The target is a DUF7661 domain-containing protein from Oxalobacteraceae: MPAIKFNVFGRLVQVVHTAEGWRSYYPGADGKRRPASFIIPDFIEEDELVQYLGDLFHESASPGNPEVLRLD
The starting binder is an 80-residue minibinder: NKKRKKYMKRVEVTIKGKDGTERVPAVLLIRFDVETGELKSHLVLHPEYRKEFSEEELEEAKQKAFEENLDEFIEWLKQQ

In silico complex, binder last:
């Protein structure tokens, strides 16, 4: 399944929907992604991910990175 | 949203820190699934705060927040 990509207050995050639920990753410079430690409940829908990541990481917001953006 | 099979409301809450005097910000998600009749809740907490709690403490905080907000959630559902 292709990853859904986000800029979460300046940090890149990838999320993949799998048979076992959502999996989250931080991309690495070597092209390999590393599993992130945070959990996205399976009842969260794809169109709810931006808000969920915003709620989860809101303490990371800054004037230079004030929001969560879904990347293409 | 009136045609949705599932409803979710987010509620900003505070939970008590380890010593009982700190206030830690969190978001409570309450979800109702129309097809199954199930209510689910989830406490959204920044990882830096989350690691300071046991799973039992987090479940207790979630349950308390859910109980405090359930009536408001039900009223909100009626207006959807």
């Amino acid at each position: 399944m292709p990853a859904i990509k986000f800029n979460v207050f300046g940090r890149l995050v990838q999320v993949v929907h799998t048979a076992e639920g959502w999996r989250s990753y931080y991309p690495g410079a070597d092209g390999k992604r590393r599993p992130a430690s945070f959990i996205i409940p399976d009842f969260i829908e794809e169109d709810e991910l931006v808000q969920y990541l915003g709620d989860l990481f809101h303490e990371s917001a800054s004037p230079g990175n004030p929001e969560v953006l879904r990347l293409d | 949203n009136k045609k949705r099979k599932k409803y979710m409301k987010r509620v900003e809450v505070t939970i008590k820190g380890k010593d009982g005097t700190e206030r830690v910000p969190a978001v409570l998600l309450i979800r109702f699934d129309v097809e199954t009749g199930e209510l689910k809740s989830h406490l959204v907490l920044h990882p830096e705060y989350r690691k300071e709690f046991s799973e039992e403490e987090l479940e207790e905080a979630k349950q308390k927040a859910f109980e405090e907000n359930l009536d408001e959630f039900i009223e909100w559902l009626k207006q959807q």

The site lies on one stretch of the target. It begins in a loop holding I39, P41, F43, I44 and E45, and continues into helical segments from D47 to S60. Two characters are mixed there. F43, I44, Y52, L56 and F57 offer greasy and aromatic surface, while E45, D47, E48, D55 and E59 make the surroundings strongly acidic.

The starting binder met this site with three strands, a loop and the start of a helix. Its basic residues faced the acids: K6 paired with E45, R10 with D55, and R31 with both E45 and E48. M8, V27, L29, H42 and V44 lay against the target's loop and helices, and binder residues H46, P47 and Y49 covered the far end around L56, F57 and E59. Every structure here is computed, and the effect of each sequence change was judged from how a structure prediction model rated the interface, not from any measurement.

The first round made the change R31K, in the second strand. R31 hydrogen-bonded through its side chain to the backbone of the target's F43, lay against that ring, and formed salt bridges with E45 and E48. It seems, from the prediction, that the R31K variant binds the target more strongly than the starting design, and it became the running best. K31 kept the hydrogen bond and the contact with F43 but lost both salt bridges, while the binder's K6 exchanged its pairing with E45 for one with D47 and settled against E48. The contacts listed do not readily explain the gain; they show only that a smaller positive side chain could keep the F43 interactions.

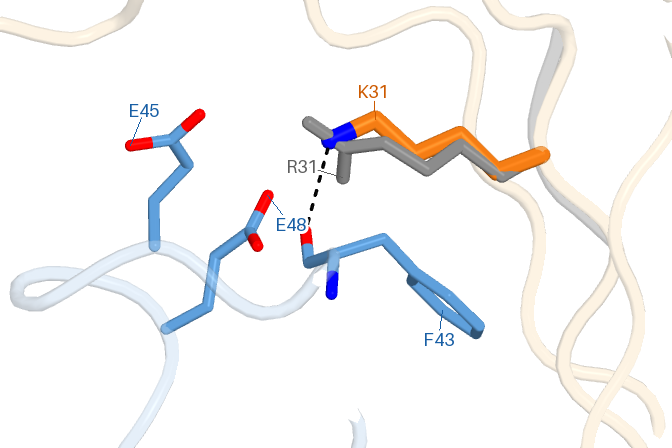
R31K at the binder's second strand, with the old side chain in gray, the new one in orange and the target's F43, E45 and E48 in blue. Each close-up shows one of several predicted models, with close polar atoms joined by dashes; the description keeps to bonds found in a majority of the models.

The second round turned to the neighboring loop with K6E. In the running best, K6 paired with the target's D47 and rested on E48. Should K6E be made, recognition of the target is predicted to deteriorate, so K6 was kept. E6 sat close to E45 and E48, which carry the same negative charge, and a new salt bridge from K31 to E48 did not make up for it. Repulsion between like charges is the probable reason.

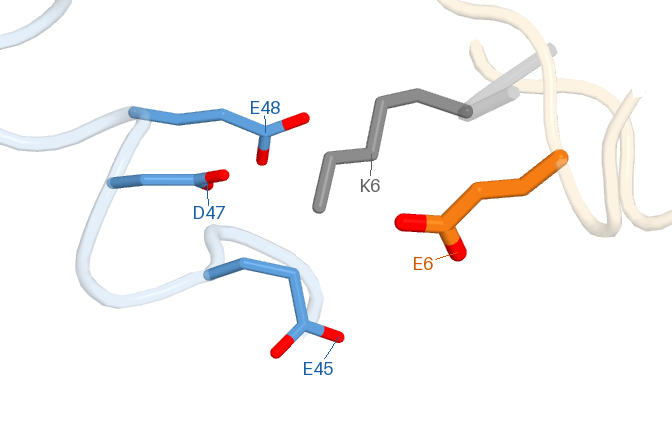
K6E in the binder's loop, with the target's E45, D47 and E48.

Next came K31E, at the strand position already changed once. K31 held the backbone of F43 by a hydrogen bond and lay against its ring. Record for K31E. Predicted outcome: large loss of affinity. The running best stood. The model could no longer place the binder on the site with confidence, so no new contacts can be read. A negative charge so near E45 and E48 probably works against binding, whereas arginine and lysine both suit the acidic setting.

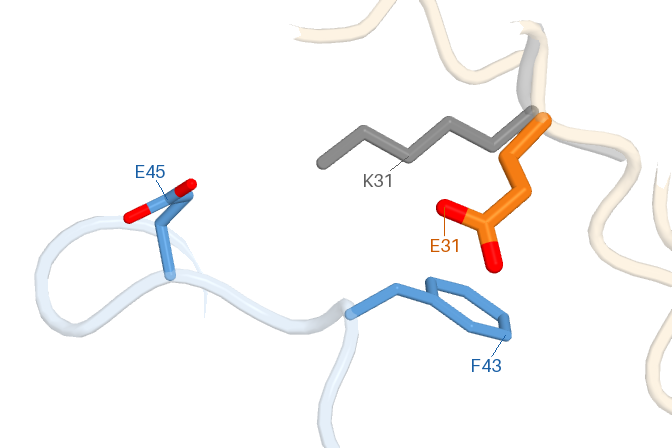
K31E laid onto the earlier design's pose, with the target's F43 and E45.

The fourth round made T36S, in a loop where T36 had no lasting contact with the target. It seems that the T36S variant would bind the target about as strongly as the running best, by the model's estimate, and the change was not carried forward. S36 made no lasting contact either. The two side chains are both small and carry a hydroxyl, so little was likely to shift.

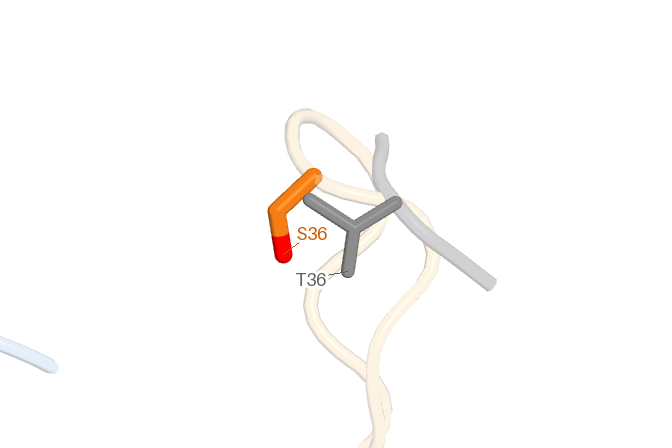
T36S in a binder loop, with no target residue close enough to be drawn.

K40R followed, in the third strand, where K40 lay against the target's F43. Should K40R be made, recognition of the target is expected to continue unaltered; K40 stayed. R40 kept its contact with F43 and added a salt bridge with the target's D42. Since the positive charge was there before and after, the extra pairing may simply have been worth little.

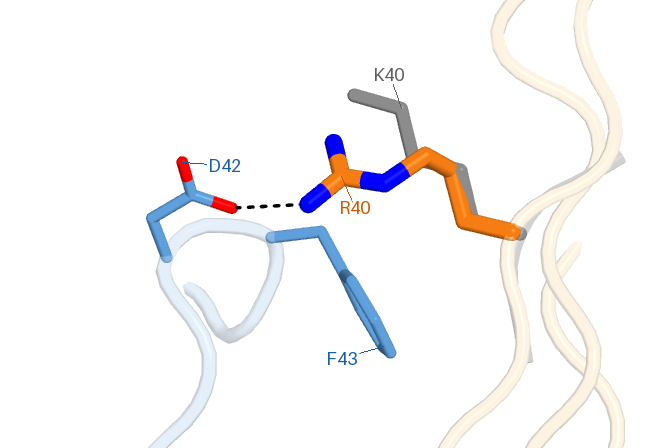
K40R in the binder's third strand, with the target's D42 and F43.

The sixth round made H46Y, in the loop leading into the first helix. H46 lay against the target's F57 and E59 and hydrogen-bonded to S60. Record for H46Y. Predicted outcome: gain of affinity. The variant, carrying both R31K and H46Y, became the running best. Y46 reproduced all three contacts, so the contact list alone does not account for the improvement. Tyrosine's larger aromatic ring may cover F57 more fully while its hydroxyl still serves S60.

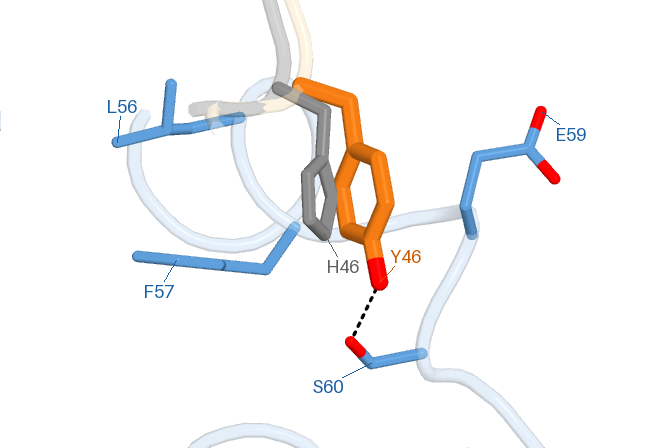
H46Y in the loop before the binder's first helix, with the target's L56, F57, E59 and S60.

T21R came next, in a loop away from the site, where T21 had no lasting contact with the target. It seems that the T21R variant binds the target much less strongly than the running best, if the prediction holds, and T21 was retained. The model gave no trustworthy placement for the variant. Nothing in the contacts explains so large a drop.

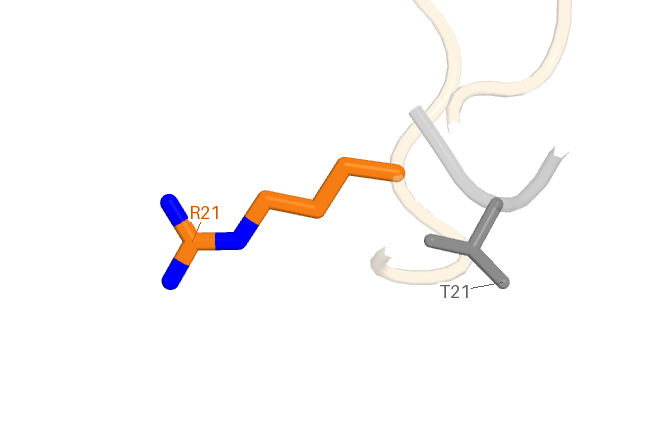
T21R laid onto the earlier design's pose, with no target residue close enough to be drawn.

The eighth round made Y49R, in the first helix. Y49 hydrogen-bonded to the target's E59 and lay against it. Should Y49R be made, recognition of the target is predicted to deteriorate sharply, and Y49 remained. The interface was again not modelled with confidence. Arginine could in principle pair with an acid, but it lacks the aromatic ring and hydroxyl of tyrosine, and the charge evidently did not replace them in the model.

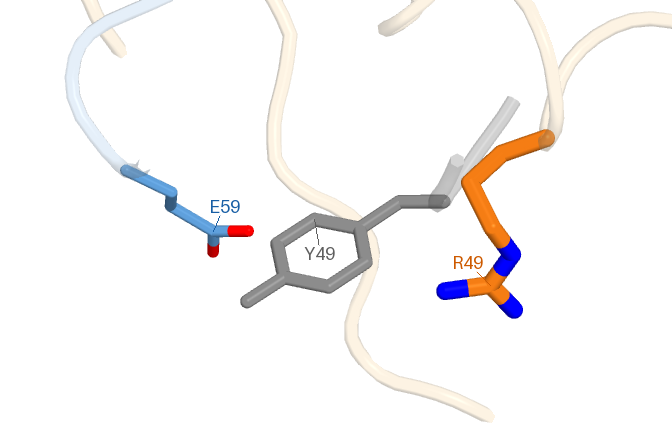
Y49R in the binder's first helix, with the target's E59.

L45V trimmed a side chain in the loop between V44 and Y46, where L45 only grazed the target's L56. Record for L45V. Predicted outcome: large loss of affinity. L45 was kept. V45 grazed L56 just as before, but its neighbors moved: V44 lost D55, and Y46 left F57 and E59 for H58. The binder's own E48 also came near the target's E59, like charge against like, and a new salt bridge from K31 to the target's E48 did not compensate. The smaller valine may support this segment less well.

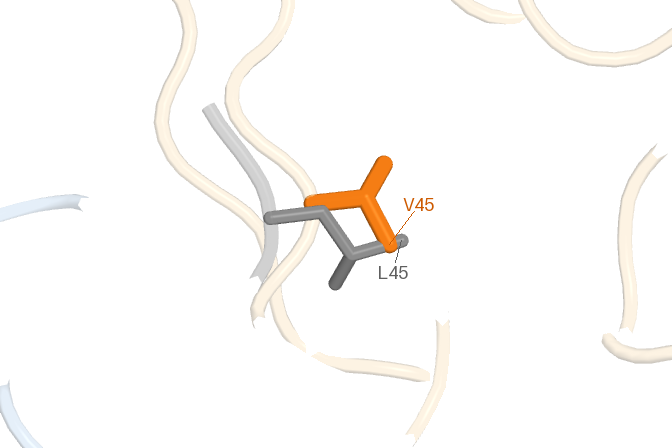
L45V in the binder's loop, with no target residue close enough to be drawn.

The tenth round placed a proline in the second helix with D71P. D71 had no lasting contact with the target. It seems, in the model's judgment, that the D71P variant binds the target much less strongly than the running best, which was left as it was. No reliable pose emerged. Proline commonly disrupts helices, so damage to the binder's own fold is a likelier cause than any lost contact.

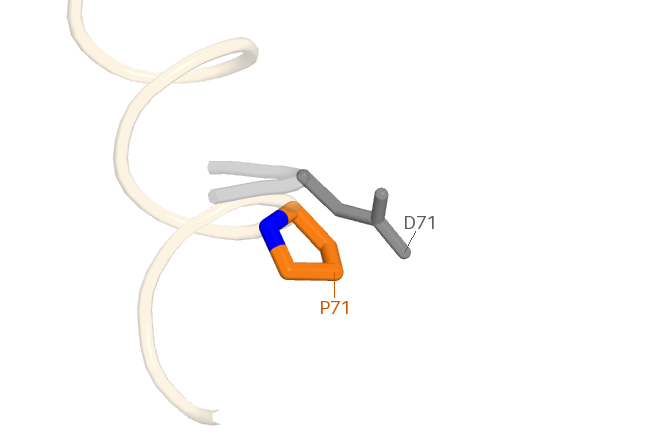
D71P in the binder's second helix, with no target residue close enough to be drawn.

E52F followed, in the first helix, at a residue without a lasting target contact. Should E52F be made, recognition of the target is predicted to continue unaltered, and E52 stayed. F52 found no lasting contact either, so a large, greasy ring had nothing on the target to act on.

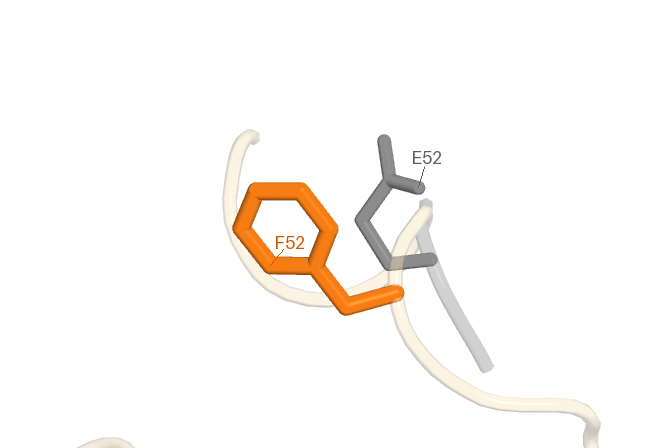
E52F in the binder's first helix, with no target residue close enough to be drawn.

The twelfth round made K16I, in the first strand, where K16 likewise had no lasting contact with the target. Record for K16I. Predicted outcome: no change in affinity. K16 was retained. I16 remained clear of the target too, which fits the neutral result despite the loss of a charge.

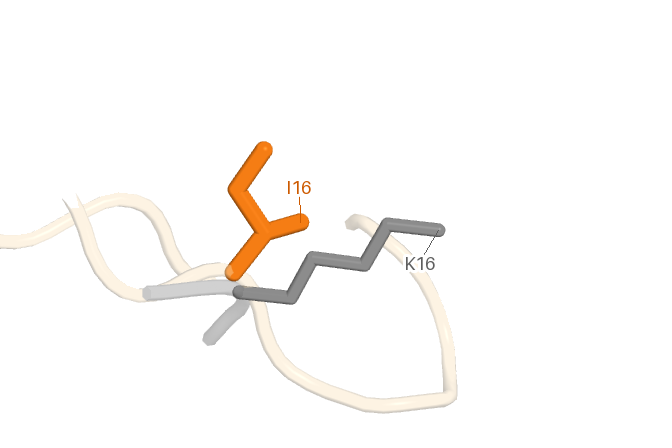
K16I in the binder's first strand, with no target residue close enough to be drawn.

P47G changed the start of the first helix, where P47 lay against the target's L56 and F57. It seems that the P47G variant would bind the target much less strongly than the running best, according to the model, and P47 was kept. The variant had no dependable pose. Glycine has no side chain to cover L56 and F57, and its flexibility may also loosen this turn.

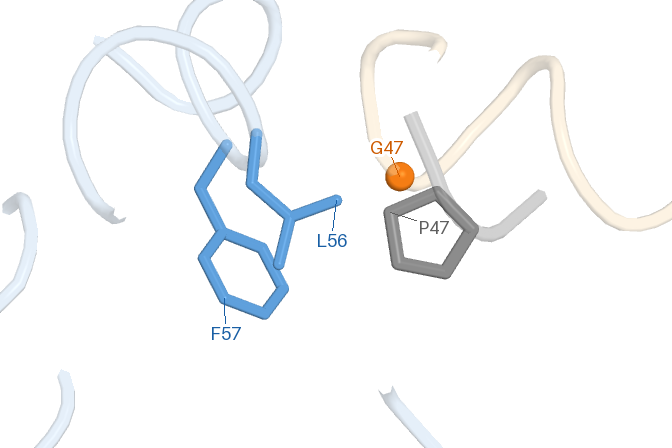
P47G laid onto the earlier design's pose, with the target's L56 and F57.

S41Y came next, in the third strand, where S41 only skimmed the target's F43. Should S41Y be made, recognition of the target is expected to continue unaltered; S41 remained. Y41 did no more than skim F43 as well, so the added ring seems to have gained no real hold.

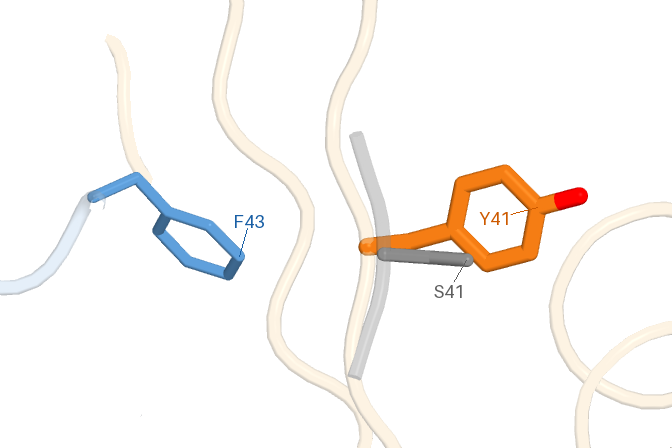
S41Y in the binder's third strand, with the target's F43.

The fifteenth round tried the same position with S41V. Record for S41V. Predicted outcome: no change in affinity. S41 was again kept. V41 had no lasting contact. Nearby, K31 gained a salt bridge with E48, while K6 lost D47 and L29 lost F43. These gains and losses may roughly cancel.

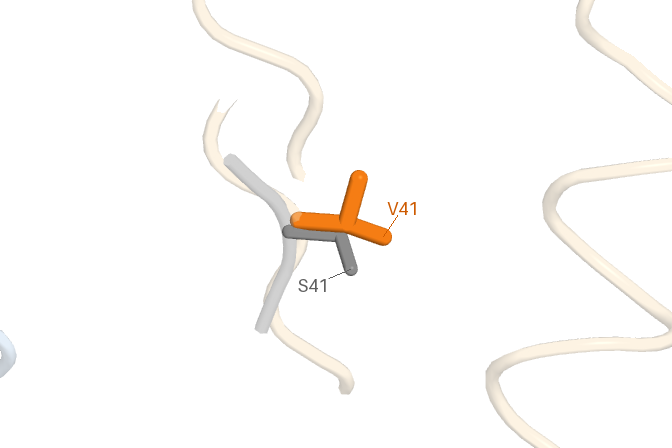
S41V in the binder's third strand, with no target residue close enough to be drawn.

Y49F returned to the first helix, where Y49 both hydrogen-bonded to E59 and lay against it. It seems that the Y49F variant binds the target much less strongly than the running best, as far as the model can tell, and Y49 stayed. No confident placement remained. Phenylalanine keeps the ring but not the hydroxyl, so the lost hydrogen bond to E59 is the likeliest reason.

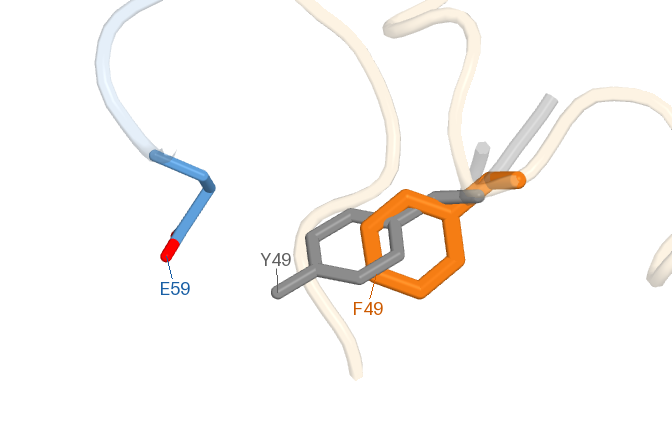
Y49F laid onto the earlier design's pose, with the target's E59.

The overall best was therefore the starting binder with R31K and H46Y, predicted to be far better than the start: NKKRKKYMKRVEVTIKGKDGTERVPAVLLIKFDVETGELKSHLVLYPEYRKEFSEEELEEAKQKAFEENLDEFIEWLKQQ

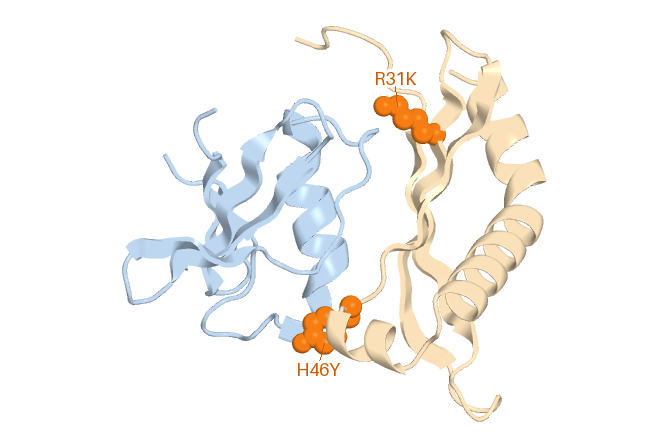
The whole final complex, with the target in pale blue, the binder in pale orange and the side chains that differ from the start as orange spheres.

The predictions favor a binder that brings positive charge to the acidic edge of this target. K6 faces E45, D47 and E48, and R10 pairs with D55. Position 31 wants a basic side chain that reaches the backbone of F43; lysine was preferred to arginine, for reasons the contacts leave open. Glutamate was unfavorable at both 6 and 31. At position 40, lysine and arginine served equally.

Around F43, Y52, L56 and F57, the model favors greasy and aromatic cover, supplied by M8, L29, H42, V44 and P47, though of these only P47 was tested, and only against glycine. Tyrosine is preferred to histidine at 46, and position 49 appears to need tyrosine's ring and hydroxyl together, since neither arginine nor phenylalanine sufficed.

Positions 16, 36, 41 and 52 tolerated the changes tried, so they offer freedom but little predicted gain. Distance from the target is no guarantee of freedom, however: T21R and D71P were both sharply unfavorable, as was L45V, which barely met the target. The advice is to avoid acids facing E45 and E48, proline within the second helix, and trimming around the turn from 45 to 47.